The target is a STAS domain-containing protein from Flavobacteriaceae.

Target sequence: MALQISECRGVFSVHGSLHSGNAAILRQHLSAYFVPQKPIILNLGRVKSIDRQASLVLSQLHAFALRKNILLSIIGKENQEILPVMQASKTSYILSNDHF

Starting nanobody, numbered sequentially along its chain: AVQLQASGGGFVQPGGSLRLSCAASGFTVSTAVVGWFRQAPGKEREFVSAIGVRVRRTYYADSVKGRFTISRDNSKNTVYLQMNSLRAEDTATYYCAALRLISSSGGSRRFQFYWGQGTQVTVSS

Predicted structure:
């Protein structure tokens, strides 16, 4: 399935597969919504697959948000399609324990 | 129908320049995040550059930063990639792609990713 994003009230839900190319586009897309003190949730719960390079792009986005004081929460820790790849690439720490 | 048409490729000597065009039809290019990608034979497709929606924020892969410039001309519904100081390792098929808004209602928005067809760039002496 091609990459799709649905957004409502600051919750961005990602569908399809993430790889290095489209993850860079996702980063560019989300960064346009970064406003200090405004919560943004990136929901990876429906992502079908992620590769190593895409997980690194997400970790860079997470670090960027921290440096800019952006309230970014990335959720999807229960998604078994992505968690093993993110654990292997040492990026699973960016996934919040919160459930939304 | 939604289409992205990449053009402007060709043969060029190292150090030369080319400008690629990505013409959009079926949607307004300024409402989408548009990116350039490339794929050399035997390699995976890799990200090159992207331009954002409202503020025209740009992003570049480290390998092209300072040599390539992405831009958008809304009157022609087209995104460009100006490629300067070309090197042999820039040889690839170049593709454009867009993440476009496909629906907006009731405070909800949906975006979908689309690939365009490629154009060949060959850098050789």
């Amino acid at each position: 399935m091609a990459l799709q994003i649905s957004e409502c009230r600051g919750v961005f839900s990602v569908h399809g597969s993430l790889h290095s190319g489209n993850a860079a586009i996702l980063r560019q897309h989300l960064s346009a919504y970064f406003v200090p003190q405004k919560p943004i949730i990136l929901n990876l719960g429906r992502v079908k697959s992620i590769d190593r390079q895409a997980s690194l792009v997400l970790s860079q986005l997470h670090a960027f948000a921290l440096r800019k004081n952006i309230l970014l929460s990335i959720i999807g820790k229960e998604n078994q399609e992505i968690l093993p790849v993110m654990q292997a690439s040492k990026t699973s720490y960016i996934l919040s324990n919160d459930h939304f | 129908a939604v289409q992205l048409q990449a053009s402007g490729g060709g043969f060029v000597q190292p150090g030369g320049s080319l400008r690629l065009s990505c013409a959009a039809s079926g949607f307004t290019v300024s409402t989408a995040v548009v990116g350039w990608f490339r794929q050399a034979p035997g390699k995976e497709r890799e990200f090159v550059s992207a331009i954002g929606v409202r503020v025209r924020r740009t992003y570049y892969a480290d390998s092209v930063k300072g040599r390539f410039t992405i831009s958008r001309d809304n009157s022609k519904n087209t995104v460009y990639l100006q490629m300067n100081s070309l090197r042999a390792e820039d040889t690839a098929t170049y593709y454009c792609a867009a993440l476009r808004l496909i629906s907006s209602s009731g405070g909800s928005r949906r975006f979908q990713f689309y690939w365009g067809q490629g154009t060949q760039v060959t850098v050789s002496s």

All structures, and every verdict on whether binding rises, falls or holds, are computed rather than measured.

V33M changes the binder's Val33, a CDR1 residue resting on target Ile25, Gln28 and His29. Against the starting sequence, the predicted advantage goes to the start. Met33 loses target Ile25, and binder Arg57 loses its hydrogen bonds; either may contribute.

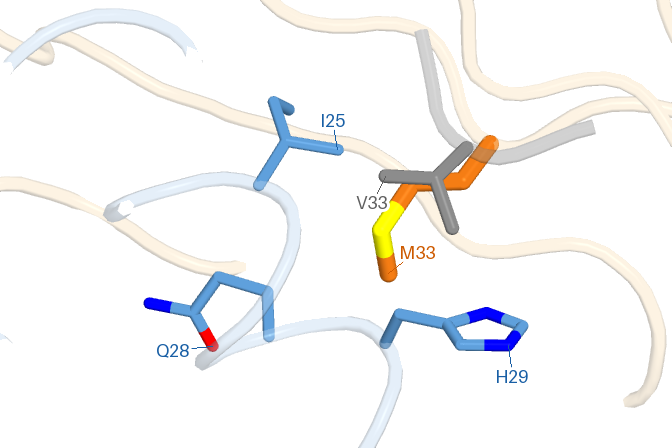
V33M beside target Ile25, Gln28 and His29, with the old side chain gray, the new one orange and target residues blue. Dashes in these pictures mark polar contacts in a single prediction; the discussion ignores those that don't recur across predictions.

S108Y and R109Y alter CDR3, where Ser108 grazes target Glu7 and Cys8, and Arg109 forms a salt bridge with Glu7 and a hydrogen bond with target Tyr33. This variant is predicted to bind about as tightly as the parent sequence, which stays. Tyr109 lies against target Glu7 and keeps the backbone hydrogen bond to it, suggesting that the salt bridge is replaceable.

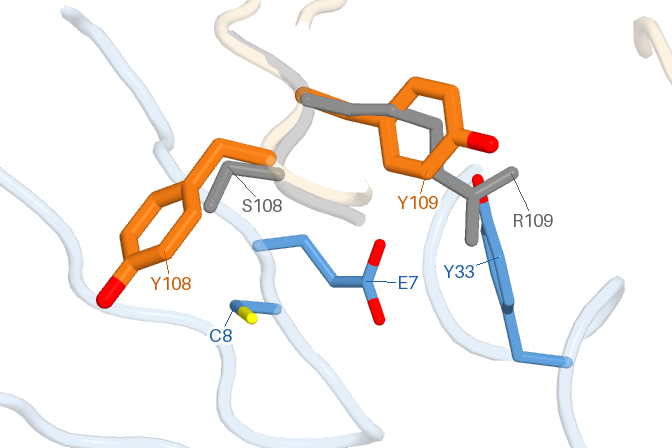
S108Y and R109Y with target Glu7, Cys8 and Tyr33.

G52E and R54K change CDR2 residues that skim target Gln28 and Ala32, respectively. In the modelled complex, the variant binds less favorably than the parent sequence. Glu52 makes only marginal contact and Lys54 nothing steady, so an unpartnered carboxylate near the interface may be the cost.

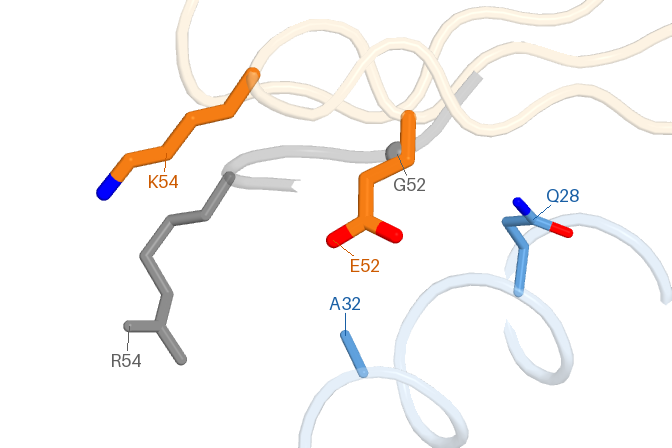
G52E and R54K with target Gln28 and Ala32.

G52V and R110T replace Gly52, just reaching target Gln28, and CDR3's Arg110, lying against target Ser6. The predicted advantage goes to the variant, which becomes the parent sequence. Val52 fits against target Gln28 and Ala32, Thr110 hydrogen-bonds to target Ser6, and binder Ser108 bonds to the target's Glu7 backbone. These gains plausibly outweigh hydrogen bonds lost by binder Arg57, though neither mutation can be credited alone.

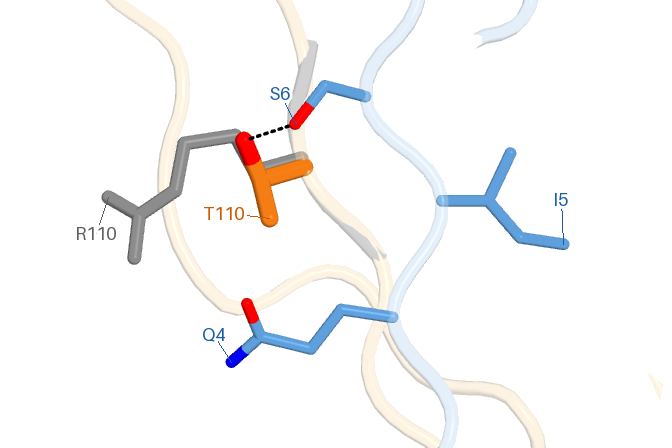
R110T with target Gln4, Ile5 and Ser6.

R54D reverses the charge of a residue that only brushes target Ala32. The variant is predicted to bind far less tightly than the parent sequence. Asp54 has no stable contact, and binder Thr110 loses its bond to target Ser6. These changes hardly explain the drop; longer-range electrostatics may matter.

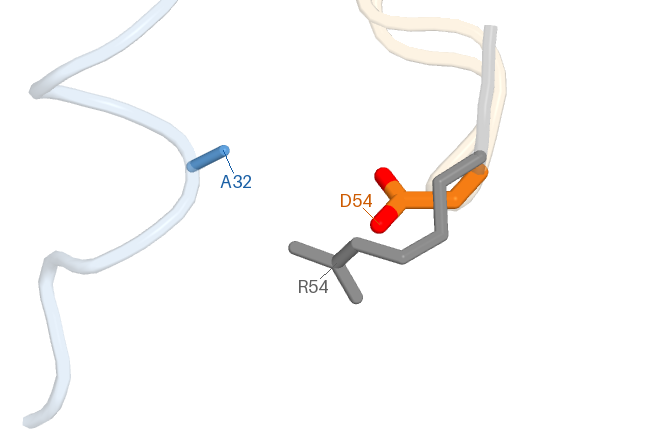
R54D with target Ala32.

F111Y adds a hydroxyl to CDR3's Phe111, which pairs with the backbone of target Ile5 and leans on target His29. In the model, the variant binds about as favorably as the parent sequence and is not kept. Tyr111 gains a hydrogen bond to target Tyr33 while binder Arg109 loses its own, apparently an even trade.

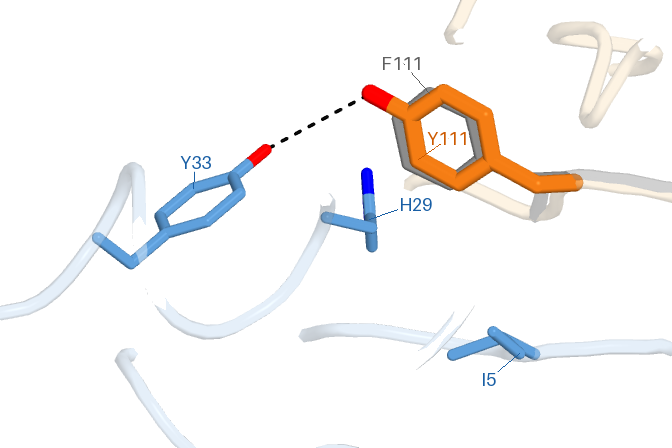
F111Y with target Ile5, His29 and Tyr33.

V52S and T110N replace the valine against target Gln28 and Ala32 and the threonine bonded to target Ser6. Predicted binding favors the parent sequence. Ser52 no longer reaches Ala32, Asn110 makes only faint contact, and binder Ser108 loses its hydrogen bond. The cost could arise in either loop.

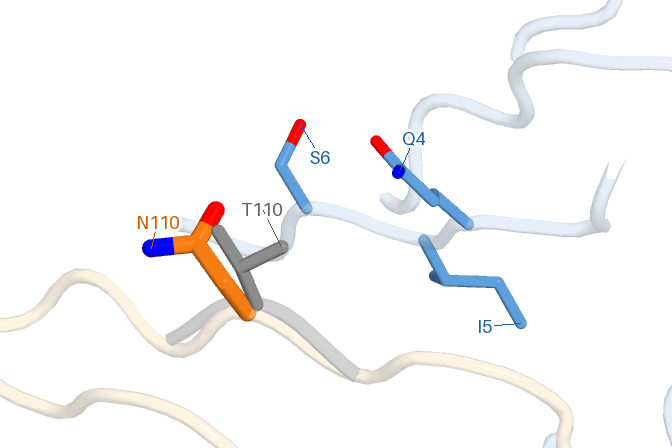
T110N with target Gln4, Ile5 and Ser6.

A50L and G107R enlarge CDR2's Ala50, grazing target Ile25 and Gln28, and CDR3's Gly107, grazing target Glu7 through Arg9. This variant is expected to bind less tightly than the parent sequence. Leu50 makes fuller contact with both neighbors, but Arg107 sits against target Arg9, where repulsion may outweigh that packing.

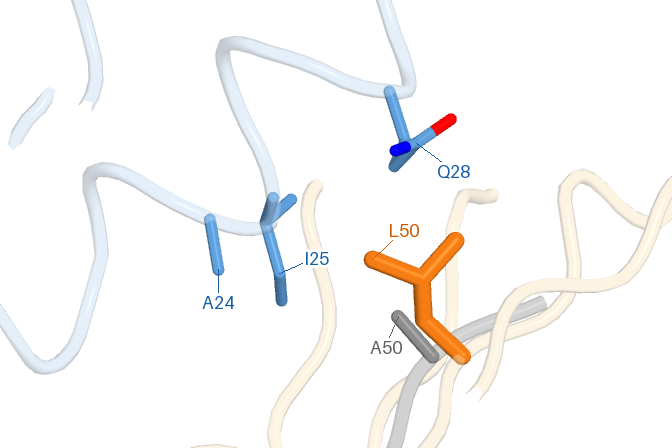
A50L with target Ala24, Ile25 and Gln28.

V52F and R57F put rings in CDR2, where Val52 meets target Gln28 and Ala32 and Arg57 bonds to the target's Ser31 backbone. In the modelled complex, the variant binds far less favorably than the parent sequence. Phe52 reaches target His29, Ala32 and Tyr33, while Phe57 covers target Gln28, Ser31 and Ala32. Contact is plentiful, so perhaps the rings crowd this helix.

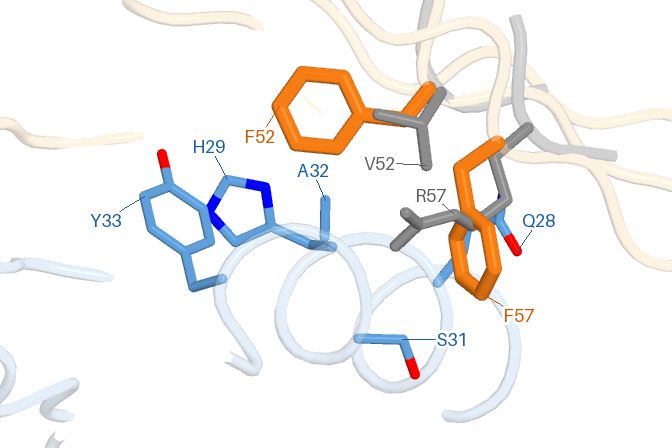
V52F and R57F with target Gln28, His29, Ser31, Ala32 and Tyr33.

R100Y and Q112E change CDR3's Arg100, which has no steady target contact, and Gln112, which rests on target Gln4. The predicted advantage lies with the variant, now the parent sequence. Glu112 adds a hydrogen bond to Gln4 and contact with target Ala2, while Tyr100 finds no lasting partner. A closer fit or reduced positive charge could be responsible.

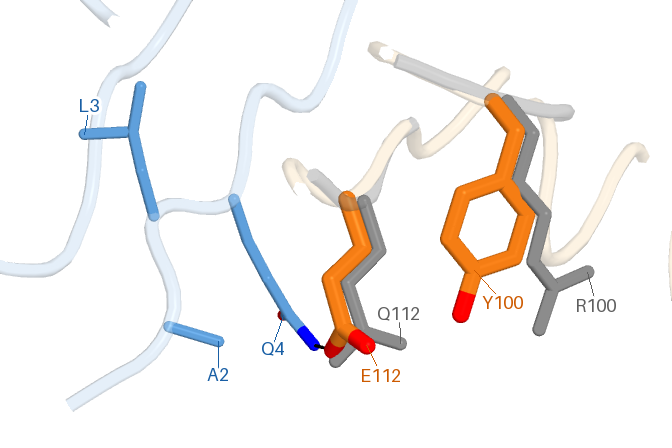
R100Y and Q112E with target Ala2, Leu3 and Gln4.

T110S and F111L shrink Thr110, bonded to target Ser6, and Phe111, against target His29. The variant is predicted to bind far less tightly than the parent sequence. Ser110 loses the bond and binder Glu112 leaves target Ala2, yet Leu111 keeps its backbone pairing and touches target Ile5 and His29. The contacts do not explain so large a loss.

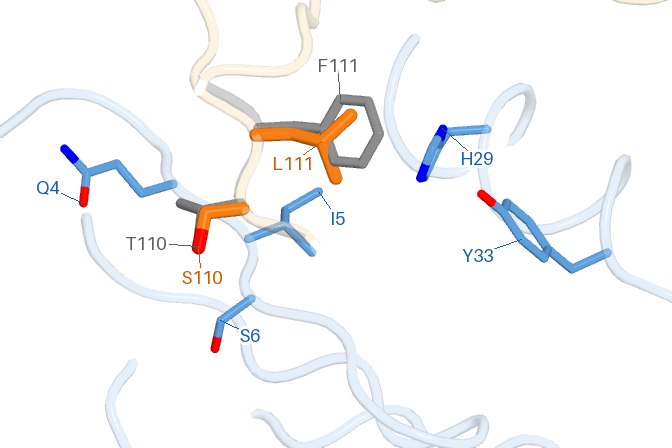
T110S and F111L with target Gln4, Ile5, Ser6, His29 and Tyr33.

V33K and L99E place charges where Val33 and CDR3's Leu99 cover target Ile25 and His29, with Leu99 also reaching target Ile5. In the model, the variant binds far less favorably than the parent sequence. Lys33 disengages, Glu99 makes only a hydrogen bond to His29, and the binder shifts position. Charged groups probably suit this largely nonpolar patch poorly, since burying them strips away water.

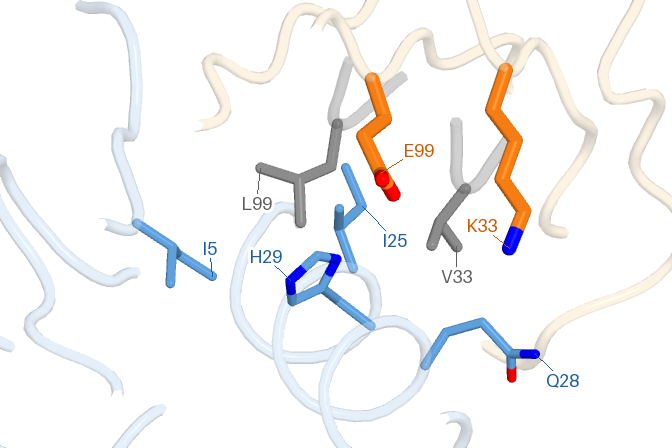
V33K and L99E with target Ile5, Ile25, Gln28 and His29.

V52I and R109G extend the side chain on target Gln28 and Ala32 and remove the one engaging target Glu7 and Tyr33. The parent sequence has the predicted advantage. Ile52 keeps the same partners, while Gly109 retains only its backbone bond. Glycine may loosen the paired strand, or isoleucine may fit less well.

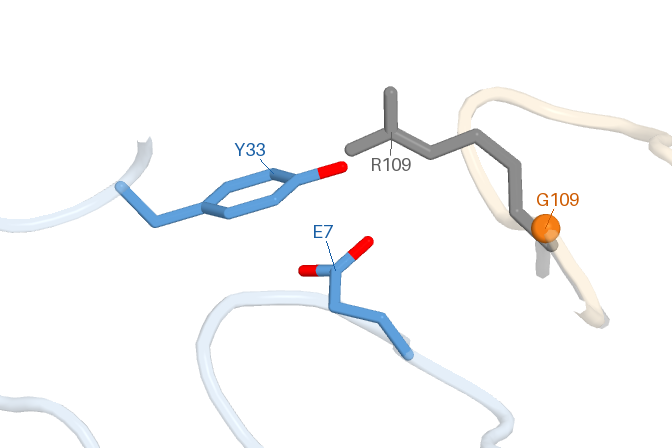
R109G with target Glu7 and Tyr33.

I102S and T110L change CDR3's Ile102, skimming target Gln4, and Thr110, bonded to target Ser6. This variant is expected to bind about as tightly as the parent sequence, which stays. Ser102 has no steady contact, and binder Glu112 loses its bond to Gln4. Leu110 rests on Ser6, so packing may offset the lost hydrogen bonds.

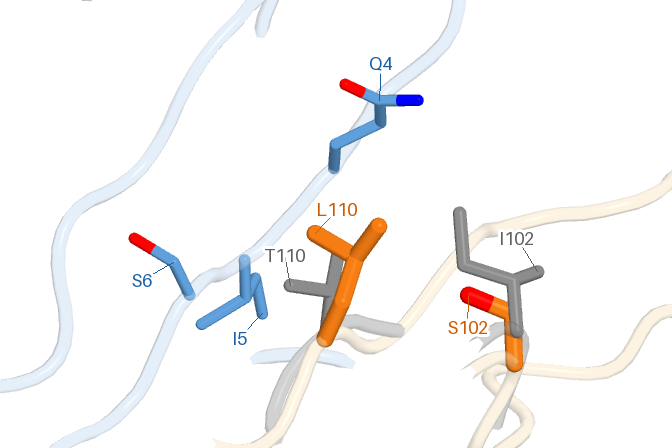
I102S and T110L with target Gln4, Ile5 and Ser6.

V33W and R109N replace Val33, on target Ile25 and His29, and Arg109, on target Glu7 and Tyr33. In the modelled complex, the variant binds about as favorably as the parent sequence and is set aside. Trp33 keeps Ile25 and hydrogen-bonds to target Gln28, while Asn109 bonds to Glu7. Position 33 seems able to take bulk when the Ile25 contact survives.

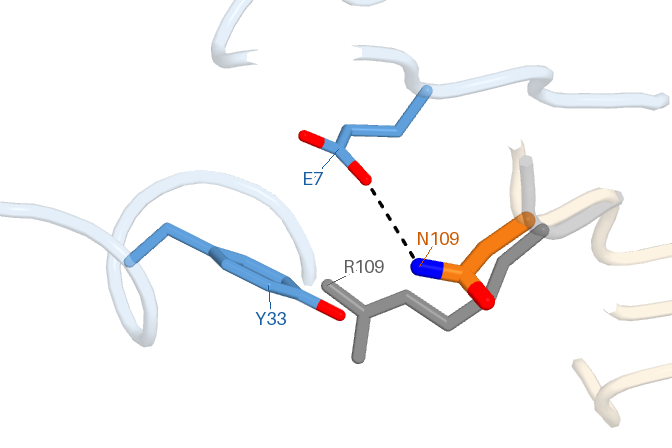
R109N with target Glu7 and Tyr33.

R109N and T110I exchange the arginine engaging target Glu7 and Tyr33 and the threonine bonded to target Ser6. The prediction is a tie, leaving the parent sequence in place. Asn109 bonds to Glu7 through both backbone and side chain, while Ile110 only brushes the target strand. Neither the salt bridge nor the Ser6 bond appears essential.

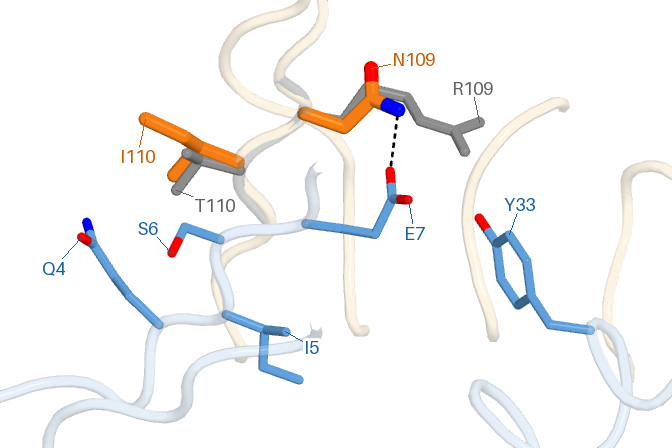
R109N and T110I with target Gln4 through Glu7 and Tyr33.

V52S and R109L replace Val52, against target Gln28 and Ala32, and Arg109, against target Glu7 and Tyr33. The variant is predicted to bind far less tightly than the parent sequence. Ser52 scarcely reaches Gln28, and Leu109 keeps only the backbone bond. Thinning the contact with helix and strand together is a plausible cause.

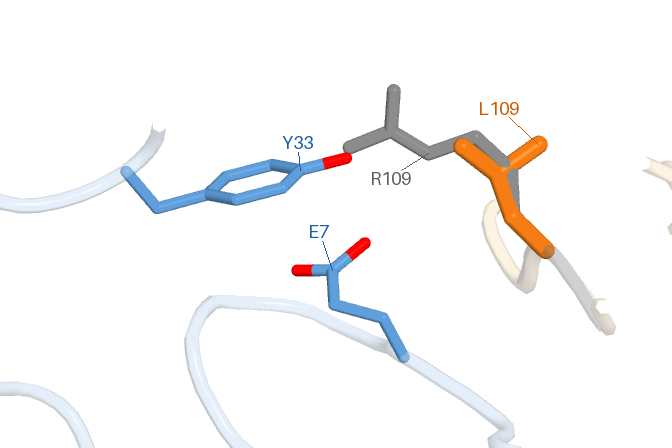
R109L with target Glu7 and Tyr33.

Y59N shortens CDR2's Tyr59, which lies on target Gln28 and hydrogen-bonds to target Ser31. In the model, the variant binds more favorably than the parent sequence and replaces it. Asn59 keeps Gln28 but loses the bond, so the contacts do not explain the gain. A smaller polar residue may sit more easily beside the helix.

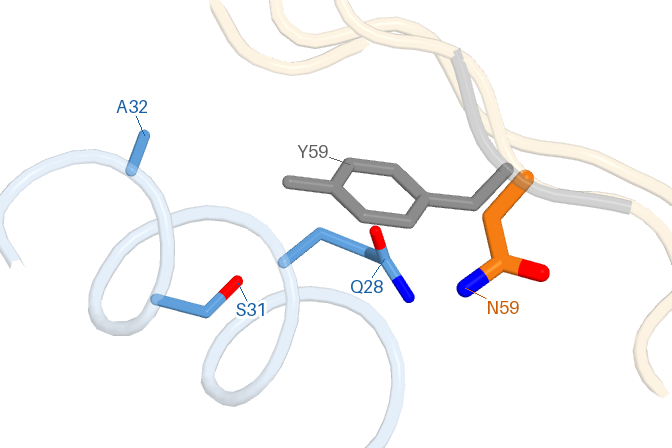
Y59N with target Gln28, Ser31 and Ala32.

R109N and F111S replace the arginine salt-bridged to target Glu7 and the ring on target His29. Against the parent sequence, the prediction is a tie, and the variant is not kept. Both side-chain contacts vanish, but the backbone bonds to target Glu7 and Ile5 persist, suggesting that strand pairing does much of the work here.

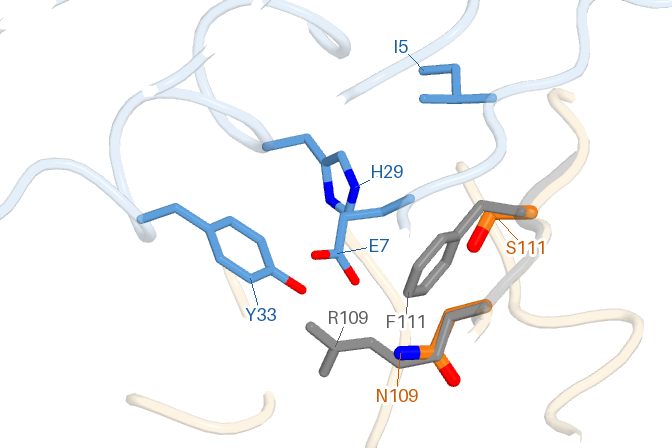
R109N and F111S with target Ile5, Glu7, His29 and Tyr33.

The highest-ranked design carries G52V, Y59N, R100Y, R110T and Q112E. It is predicted to bind far better than the start, with a confidently modelled interface.

Final sequence: AVQLQASGGGFVQPGGSLRLSCAASGFTVSTAVVGWFRQAPGKEREFVSAIVVRVRRTNYADSVKGRFTISRDNSKNTVYLQMNSLRAEDTATYYCAALYLISSSGGSRTFEFYWGQGTQVTVSS

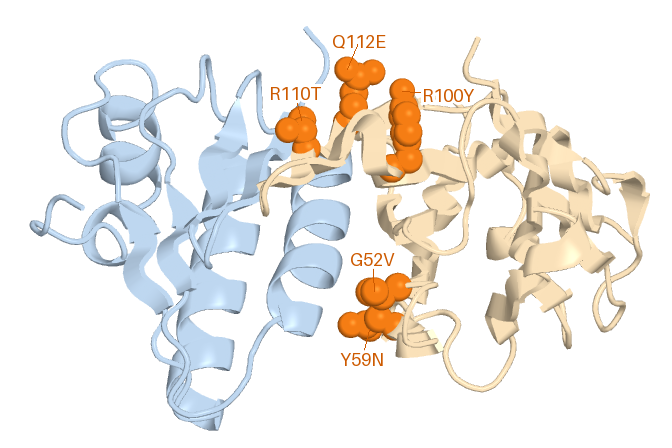
The final complex, with the target pale blue, the binder pale orange and side chains that differ from the start as orange spheres.

The predictions favor a binder whose CDR3 pairs with the target's N-terminal stretch, the backbones of binder positions 109, 111 and 113 bonding to target Glu7, Ile5 and Leu3. Side chains here have some latitude. Binder position 109 accepts arginine, asparagine or tyrosine, whereas variants with glycine or leucine there rank lower, as does T110S with F111L. Binder Thr110 and Glu112 offer hydrogen bonds to target Ser6 and Gln4, though neither is tested alone.

Over the target's helical face, the predictions favor nonpolar cover: binder Val33, Phe37, Leu99 and Phe113 around target Ile25, and a compact binder Val52 against target Gln28 and Ala32. In CDR2 they also prefer asparagine to tyrosine at 59, and arginine to aspartate at 54. They disfavor methionine at binder position 33 and, on the evidence of paired mutations, charges at 33 and 99, serine or glutamate at 52, phenylalanines at 52 and 57, and leucine at 50 combined with an arginine beside target Arg9.